# Shaping a minibinder against a viral thiol oxidase

The surface in question belongs to a thiol oxidase from a viral metagenome and combines helices, loops and a short strand. The binder is a 76-residue miniprotein. All structures and outcomes here are a structural model's predictions, plausible but untested by experiment.

Target sequence: MDVSFWGPSGWQLLHLIAEGGAQDAKSTLDIMPFILPCKYCRKSAIRFRKQDPPSGDLQKWLYDFHNKVNNKLIKQHVEDPKCILPVPAPLFEQIQKRYASILDSQPTEIPGRDFLYCIAYNFDPAEQNVKHHETFWMLLKGSFPFPEFRKHIRIPDFHSRTEYLDSVHSMFSNMKPQKSIQSISQQLAYYKSGCTKKTYKGKTCKKVGTGYTKNRDRKRTYRLTHSRLLSI

Starting binder: MDFDYDFDGMSSKEILRAILEMYDALPDDDDDDEDLSLNNPDSPAYQQLLFAMWNFQEKNGGFLYFRGNELYLELR

This is the structural model for those sequences.
């Protein structure tokens, strides 16, 4: 599953959980590494968790954890430029202020939507412990941001990937209108490329992006990717 | 350059337009194509650009990153 699809969605959810400070927040952040959609992402996150488990100010802890993940990606990019190079995180004060502001407002979207769909879509009981998934969703009943969404959180049916995905889709449809499960499944299948087949030596896979060069004569790009960005 | 954006009230399209504006306004350091050529953590303009990119990735999904002199967007 392409990390560019679920990564930002996952970080949004986790930062909101950390800022909200619910009693289950720490335990949710502690179990999260075990349920990540990518095998190599799970291994790295479990190792980082073992070295420095959630403690203290959870938003500061998560900010530091986020930087550890980014530093790993930067090192992979240095060794292989086809790997992604993440944009560095802004200053911690901006991050904390951002998520505090979001919690004080009316939500327009389900936080972590794409991340949670990807968790269900990539569930593999041969490689993953169903007890970790059960515990994660049980904790989300107490830690999910916004009371109007939290009340719809249920423990999914883990009988199969189909039942798991259907459970997640049912919960989210009760929160906000969703496209059909068939349409969502097609989108998830599209992003399943890269990391499952050709992960070179455990590095995160990279999908080719759309490029934009600064609008200066010597650096001006002719590329179709430039017109895609400007079509806004 | 000093941009004052309220990202909470902006669409993904509006945020992306602001990112491109801020990126175009950054001074060129040299002809170097290194992926980290914009990596100046002390610059207020660079910090504002990073914050805009963070907000865009949350609202739109996908992934913004630099490769040399080019800004890349992996589509959702």
């Amino acid at each position: 599953m392409d990390v560019s699809f679920w990564g930002p969605s996952g970080w949004q959810l986790l930062h909101l959980i950390a800022e909200g400070g619910a009693q289950d927040a720490k335990s949710t952040l502690d179990i999260m590494p075990f349920i990540l959609p990518c095998k190599y992402c799970r291994k790295s996150a479990i190792r980082f968790r073992k070295q420095d488990p959630p403690s203290g100010d959870l938003q500061k802890w998560l900010y530091d954890f986020h930087n550890k993940v980014n530093n790993k990606l930067i090192k992979q990019h240095v060794e292989d430029p086809k790997c992604i190079l993440p944009v560095p995180a802004p200053l911690f004060e901006q991050i904390q202020k951002r998520y505090a502001s979001i919690l004080d407002s009316q939500p327009t979207e389900i936080p972590g939507r794409d991340f949670l769909y990807c968790i269900a879509y990539n569930f593999d009981p041969a490689e993953q412990n169903v007890k970790h998934h059960e515990t994660f969703w049980m904790l989300l009943k107490g830690s999910f941001p916004f009371p109007e969404f939290r009340k719809h959180i249920r423990i999914p049916d883990f009988h199969s990937r189909t039942e798991y995905l259907d459970s997640v889709h049912s919960m989210f449809s009760n929160m906000k209108p969703q496209k059909s499960i068939q349409s969502i499944s097609q989108q998830l299948a599209y992003y399943k490329s890269g990391c499952t087949k050709k992960t070179y030596k455990g590095k995160t896979c990279k999908k080719v992006g759309t490029g934009y060069t600064k609008n200066r004569d010597r650096k001006r790009t002719y590329r179709l990717t430039h017109s895609r960005l400007l079509s806004i | 350059m000093d941009f004052d954006y309220d990202f909470d009230g902006m669409s993904s399209k509006e945020i992306l337009r602001a990112i491109l504006e801020m990126y175009d306004a950054l001074p060129d350091d040299d002809d170097d194509d290194e992926d980290l050529s914009l990596n100046n953590p002390d610059s207020p303009a660079y910090q504002q650009l990073l914050f805009a990119m963070w907000n865009f990735q949350e609202k739109n999904g996908g992934f913004l990153y630099f490769r040399g002199n080019e800004l890349y967007l992996e589509l959702r």

Each variant changes the parent sequence, meaning the best binder so far.

## 1. D35E and N69Y

Binder loop residues Asp35 and Asn69 have no assignable contacts, because the starting design cannot be placed reliably on the target. The variant is predicted to bind about as tightly as the parent sequence, which stays. Its placement remains equally uncertain.

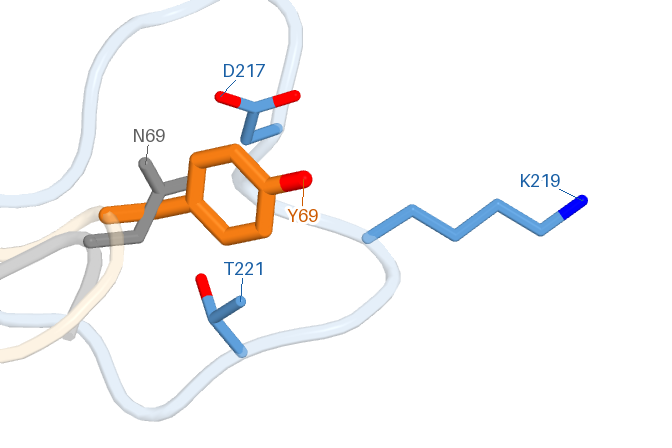
N69Y is shown with the old side chain gray, the new one orange, and target Asp217, Lys219 and Thr221 blue. In every panel, a dashed line is a polar contact in that particular model; the description keeps to bonds found in a majority of the models.

## 2. N55V and E70D

Asn55 lies in the binder's second helix and Glu70 in its second strand, both without defined partners. With these changes introduced, predicted affinity rises sharply, and this becomes the parent sequence.

The binder now has a credible placement: Val55 rests against target Arg98, while Asp70 meets target Tyr212 and hydrogen-bonds to target Thr213. Valine may suit the hydrocarbon stretch of arginine, but either change could drive the gain.

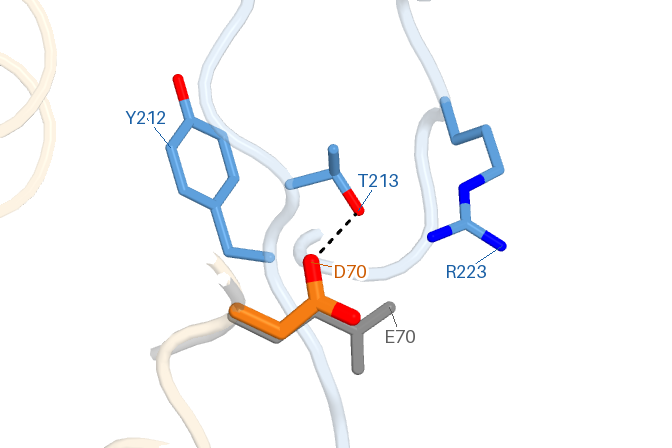
E70D is shown with target Tyr212, Thr213 and Arg223.

## 3. S12A, P27Q and N69D

Ser12, in the binder's first helix, has no lasting contact; its loop residues Pro27 and Asn69 graze target Lys214 and Tyr212, respectively. The variant is expected to bind about as tightly, so the parent sequence stays.

None of the new residues engages the target. The binder shifts and gains first-helix contacts without net benefit.

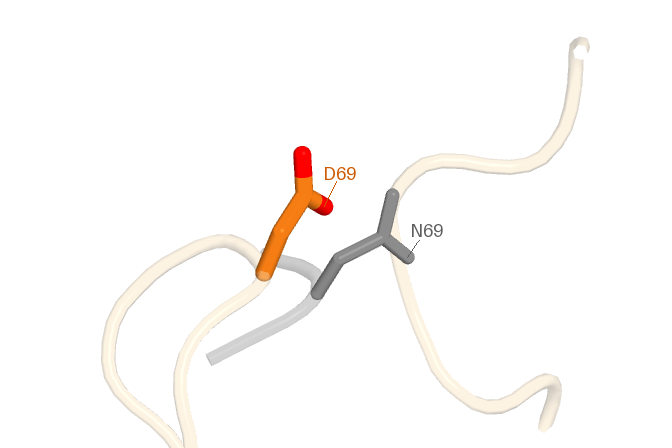
N69D is shown, with no target residue close enough to draw.

## 4. R17N, D30S and R76K

Binder Arg17 brushes target Leu230, and binder Asp30 has no steady partner. The binder's terminal Arg76 lies against target Phe5 and Tyr191 and forms a salt bridge with target Asp114. Predicted recognition of the target is intact, and the parent sequence is kept.

Lys76 preserves that packing and salt bridge, probably because it too is long and positive. Binder Asn17 and Ser30 make no lasting contact.

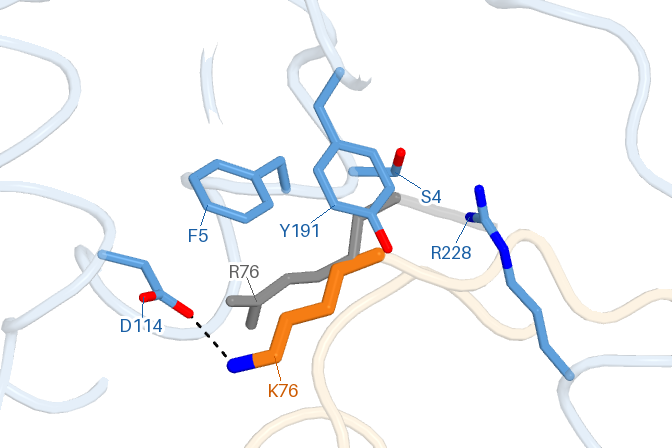
R76K is shown with target Ser4, Phe5, Asp114, Tyr191 and Arg228.

## 5. R67S and R76Y

Arg67, in the binder's first strand, skims target Pro81, while Arg76 holds target Phe5, Tyr191 and Asp114. This variant is predicted to be strongly affinity-lowering and is dropped.

Ser67 has no steady partner. Tyr76 reaches target Ser4 and Tyr191 but loses Phe5 and Asp114, and the binder shifts, separating its Trp54 from target His15. A rigid ring may fit poorly where a flexible chain lay.

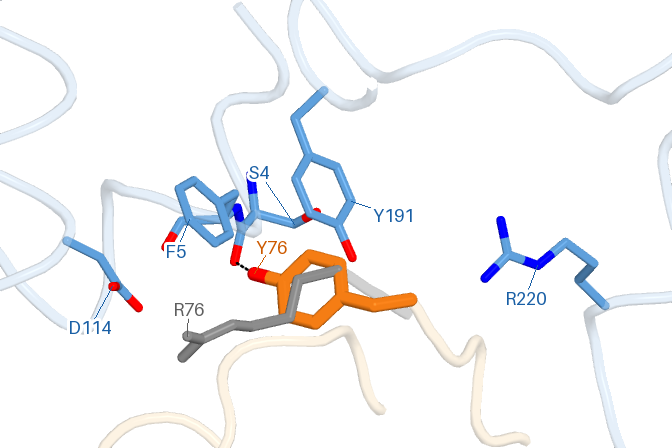
R76Y is shown with target Ser4, Phe5, Asp114, Tyr191 and Arg220.

## 6. D29Q and E58L

Binder loop residue Asp29 has no stable contact. Glu58, in the second helix, meets target Gln12, pairs with target Arg98 and hydrogen-bonds to target Tyr99. The result is modelled as a far looser binder than the parent sequence, which stays.

No reliable placement survives. E58L is the likelier cause, since leucine's side chain offers neither charge nor hydrogen bonds.

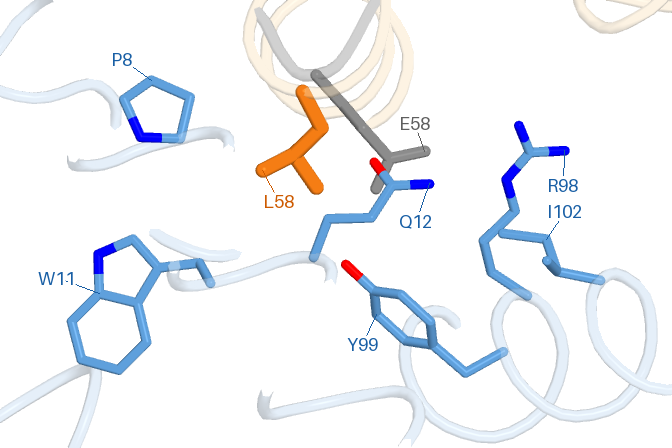
E58L is shown with target residues including Gln12, Arg98 and Tyr99.

## 7. D35E, G62L and F66V

In the binder's loops, Asp35 grazes target Leu85 and Gly62 bonds backbone to backbone with target Ser4. First-strand Phe66 covers target Val87. With these changes, computed affinity falls, and none is kept.

Glu35 loses contact, Leu62 trades the backbone bond for target Ile232, and Val66 only brushes target Leu85. Losing glycine's flexibility or phenylalanine's reach could be responsible.

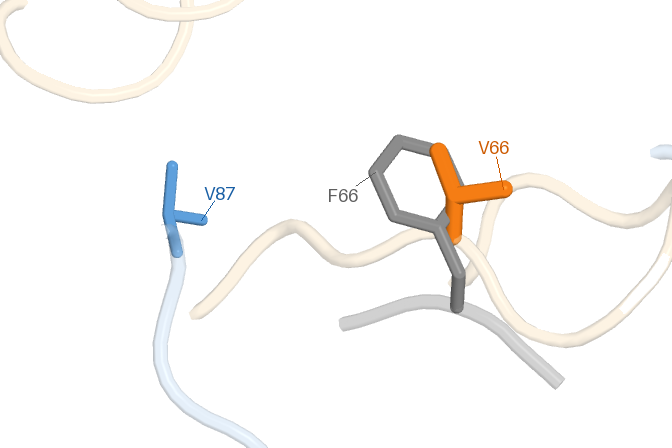
F66V is shown with target Val87.

## 8. F51L, E74R and L75E

Binder Phe51, in the second helix, contacts target Pro90, Gln94 and Arg98. Second-strand Glu74 sits near the like-charged target Asp2, and neighbouring Leu75 skims target Ser4, Thr196 and Ile232. The variant is expected to bind more tightly and becomes the parent sequence.

The binder shifts, and Leu51 retains only target Pro90. Arg74 forms a salt bridge with target Asp2 and bonds to the backbone of target Lys82. Glu75 pairs backbones with target Arg220 and hydrogen-bonds to target Tyr222. Turning repulsion into attraction plausibly helps, though its share is not isolated.

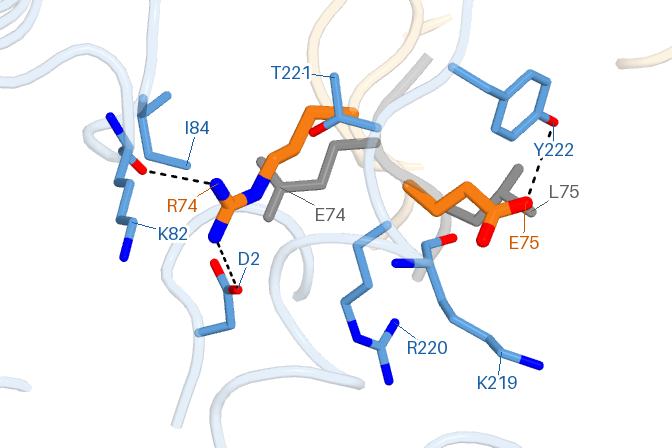
E74R and L75E are shown with target residues including Asp2, Lys82, Arg220 and Tyr222.

## 9. L16A and L73N

The binder's first-helix Leu16 lies against target Leu224 and Leu229. Its second-strand Leu73 contacts target Tyr222 and Leu224, pairing backbones with the former. Predicted recognition is poorer, so the parent sequence stands.

Ala16 and Asn73 merely graze target Tyr212 and Thr210, respectively, and the binder moves, losing its Leu20 contacts. The leucines probably supply hydrophobic packing that keeps the strands aligned.

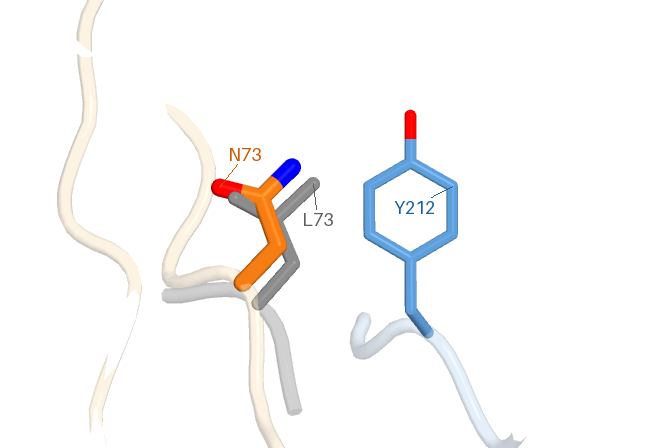
L73N is shown near target Tyr212, with the old binder overlaid on the new placement.

## 10. Y23H, Y65F and N69D

Binder Tyr23 and Asn69 lack steady partners, while first-strand Tyr65 rests on target Leu85 and Thr221. This variant is predicted to be affinity-enhancing and becomes the parent sequence.

Phe65 keeps the same partners, and His23 and Asp69 remain unengaged. Elsewhere, binder Leu50 gains target Val87 and binder Phe63 gains target Pro8. The changed residues' own contacts do not explain the improvement.

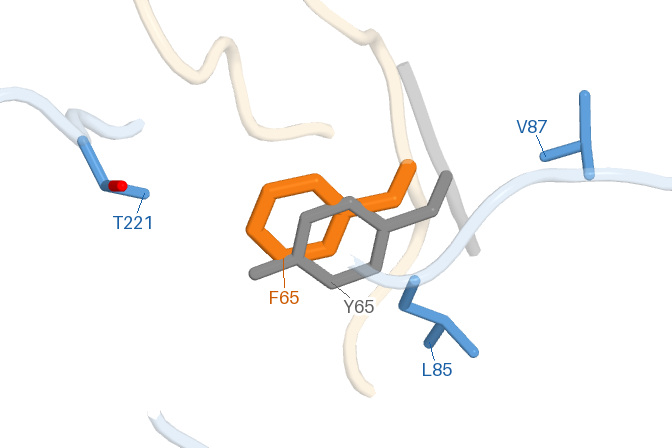
Y65F is shown with target Leu85, Val87 and Thr221.

## 11. L51I, Y72W and E75W

Binder Leu51 touches target Pro90, second-strand Tyr72 spans target Thr221 to Arg223, and Glu75 engages target Ser4, Arg220 and Tyr222. The result is predicted to be a much looser binder than the parent sequence and is discarded.

Ile51 adds target Gln94, Trp72 keeps its partners, and Trp75 gains target Ile232 but loses Ser4. Binder Leu16, Leu50 and Trp54 all lose some packing, suggesting that extra bulk disturbs the wider fit.

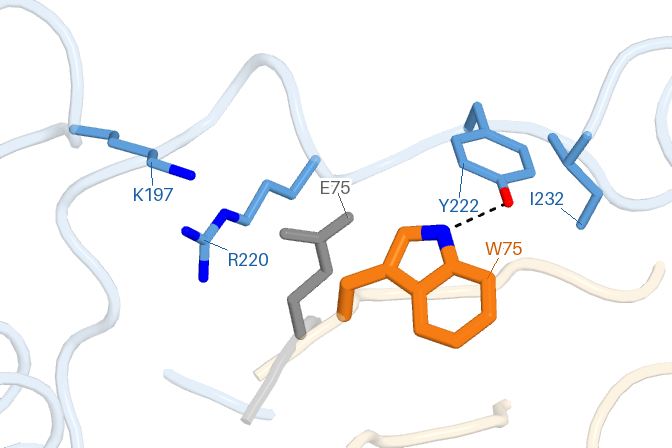
E75W is shown with target Lys197, Arg220, Tyr222 and Ile232.

## 12. F7Y and Q57Y

Binder loop residue Phe7 has no lasting contact, and second-helix Gln57 just reaches target Pro8. With the tyrosines introduced, modelled affinity falls, and the parent sequence stays.

Tyr7 brushes target Arg98 and Tyr57 settles on target Pro8. However, binder Leu50, Trp54 and Gly62 lose contacts with target Val87, Tyr99 and Ser4, respectively, which may outweigh the local gain.

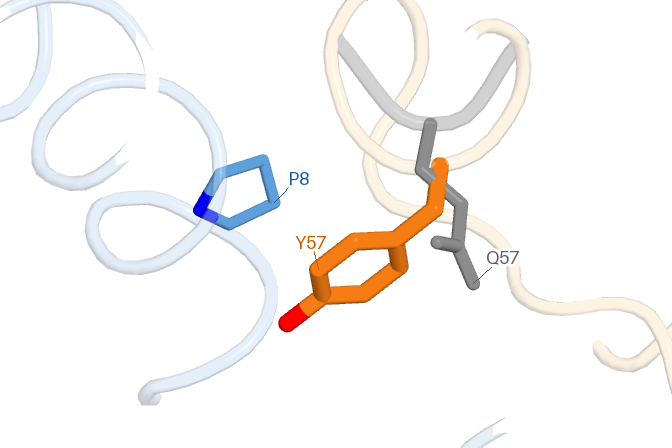
Q57Y is shown with target Pro8.

## 13. F63T and D70E

The binder's first-strand Phe63 nestles among target Val3, Ser4, Pro8 and Ile84, and its Asp70 now forms a salt bridge with target Arg223. The variant is expected to bind less tightly and is set aside.

Glu70 preserves the salt bridge, whereas Thr63 reaches only target Ile84. Removing the ring from this largely nonpolar patch is the likelier cost.

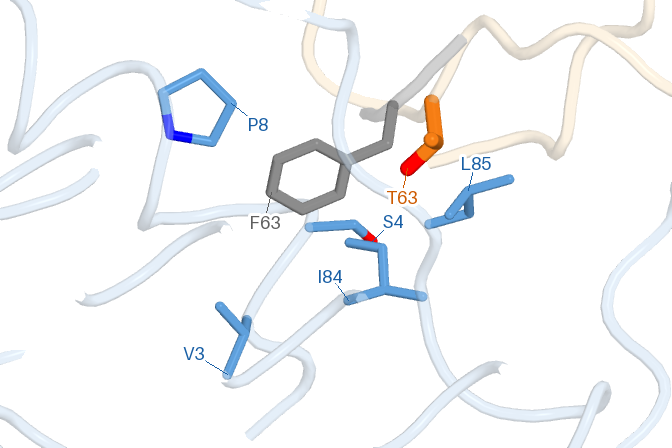
F63T is shown with target Val3, Ser4, Pro8, Ile84 and Leu85.

## 14. F65Q, Y72F and R76M

Binder Phe65 touches target Leu85 and Thr221, Tyr72 lies along the target strand, and Arg76 engages target Phe5, Asp114, Tyr191 and Arg220. Predicted recognition is about unchanged, and the parent sequence remains.

Gln65 contacts target Leu85 and bonds to its backbone, while Phe72 preserves the strand packing. Met76 keeps target Phe5 and Tyr191 without a salt bridge, suggesting that reach and flexibility matter more here than charge.

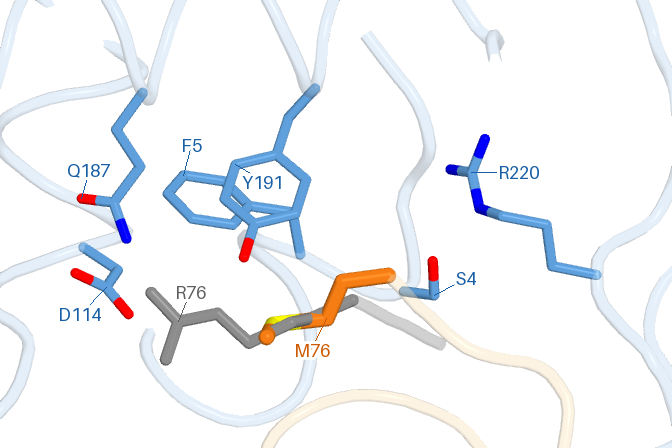
R76M is shown with target residues including Phe5, Asp114 and Tyr191.

## 15. V55W, Q57M and R76S

Binder Val55 rests on target Arg98, Gln57 skims target Pro8, and Arg76 has the partners just described. This variant is predicted to be strongly affinity-lowering and is not kept.

Trp55 still meets target Arg98, and Met57 grazes target Pro8 and Val87. Ser76 retains target Phe5 and Arg220 but loses Tyr191 and Asp114. Serine may be too short, or tryptophan's bulk may explain the packing lost by binder Leu50 and Trp54.

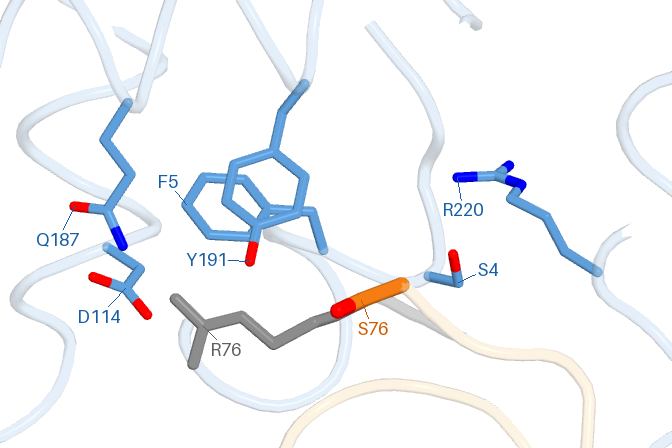
R76S is shown with target residues including Phe5, Asp114, Tyr191 and Arg220.

## What this target wants

The best design is variant 10, carrying Y23H, F51L, N55V, Y65F, N69D, E70D, E74R and L75E. It has a confidently modelled interface and is predicted to bind far better than the start.

Final binder: MDFDYDFDGMSSKEILRAILEMHDALPDDDDDDEDLSLNNPDSPAYQQLLLAMWVFQEKNGGFLFFRGDDLYLRER

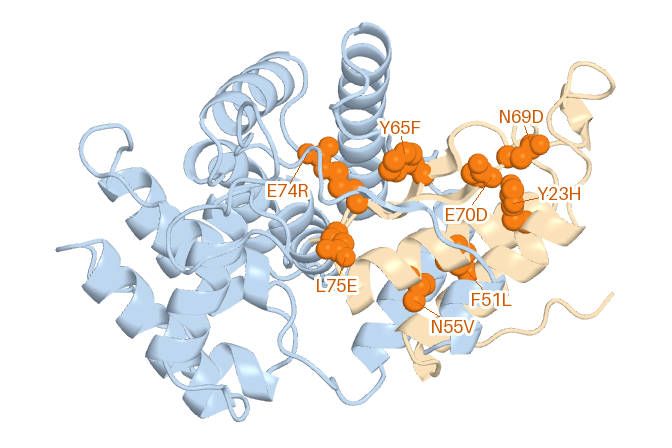
The final complex is shown with the target pale blue, the binder pale orange, and side chains that differ from the start as orange spheres.

On the binder's second helix, the predictions favor a compact Val55 beside target Arg98 and an acidic Glu58 facing target Arg98 and Tyr99. Binder Trp54, never itself changed, packs among target residues including His15, Pro90 and Tyr99. Nearby, the favored binder has a flexible Gly62 and aromatic residues at 63 and 66.

Along the target's strand, the predictions favor binder leucines at 16 and 73, an acid at 70 opposite target Arg223, tyrosine or phenylalanine at 72, a positive residue at 74 opposite target Asp2, and glutamate at 75. Binder position 76 suits a long, flexible chain, such as arginine, lysine or methionine, that reaches target Phe5 and Tyr191.

The predictions disfavor shrinking the hydrophobic anchors, removing the charge at binder position 58, placing serine or tyrosine at 76, and adding large rings at 55, 57 or 75. Because changes came in groups, each of these preferences remains an inference.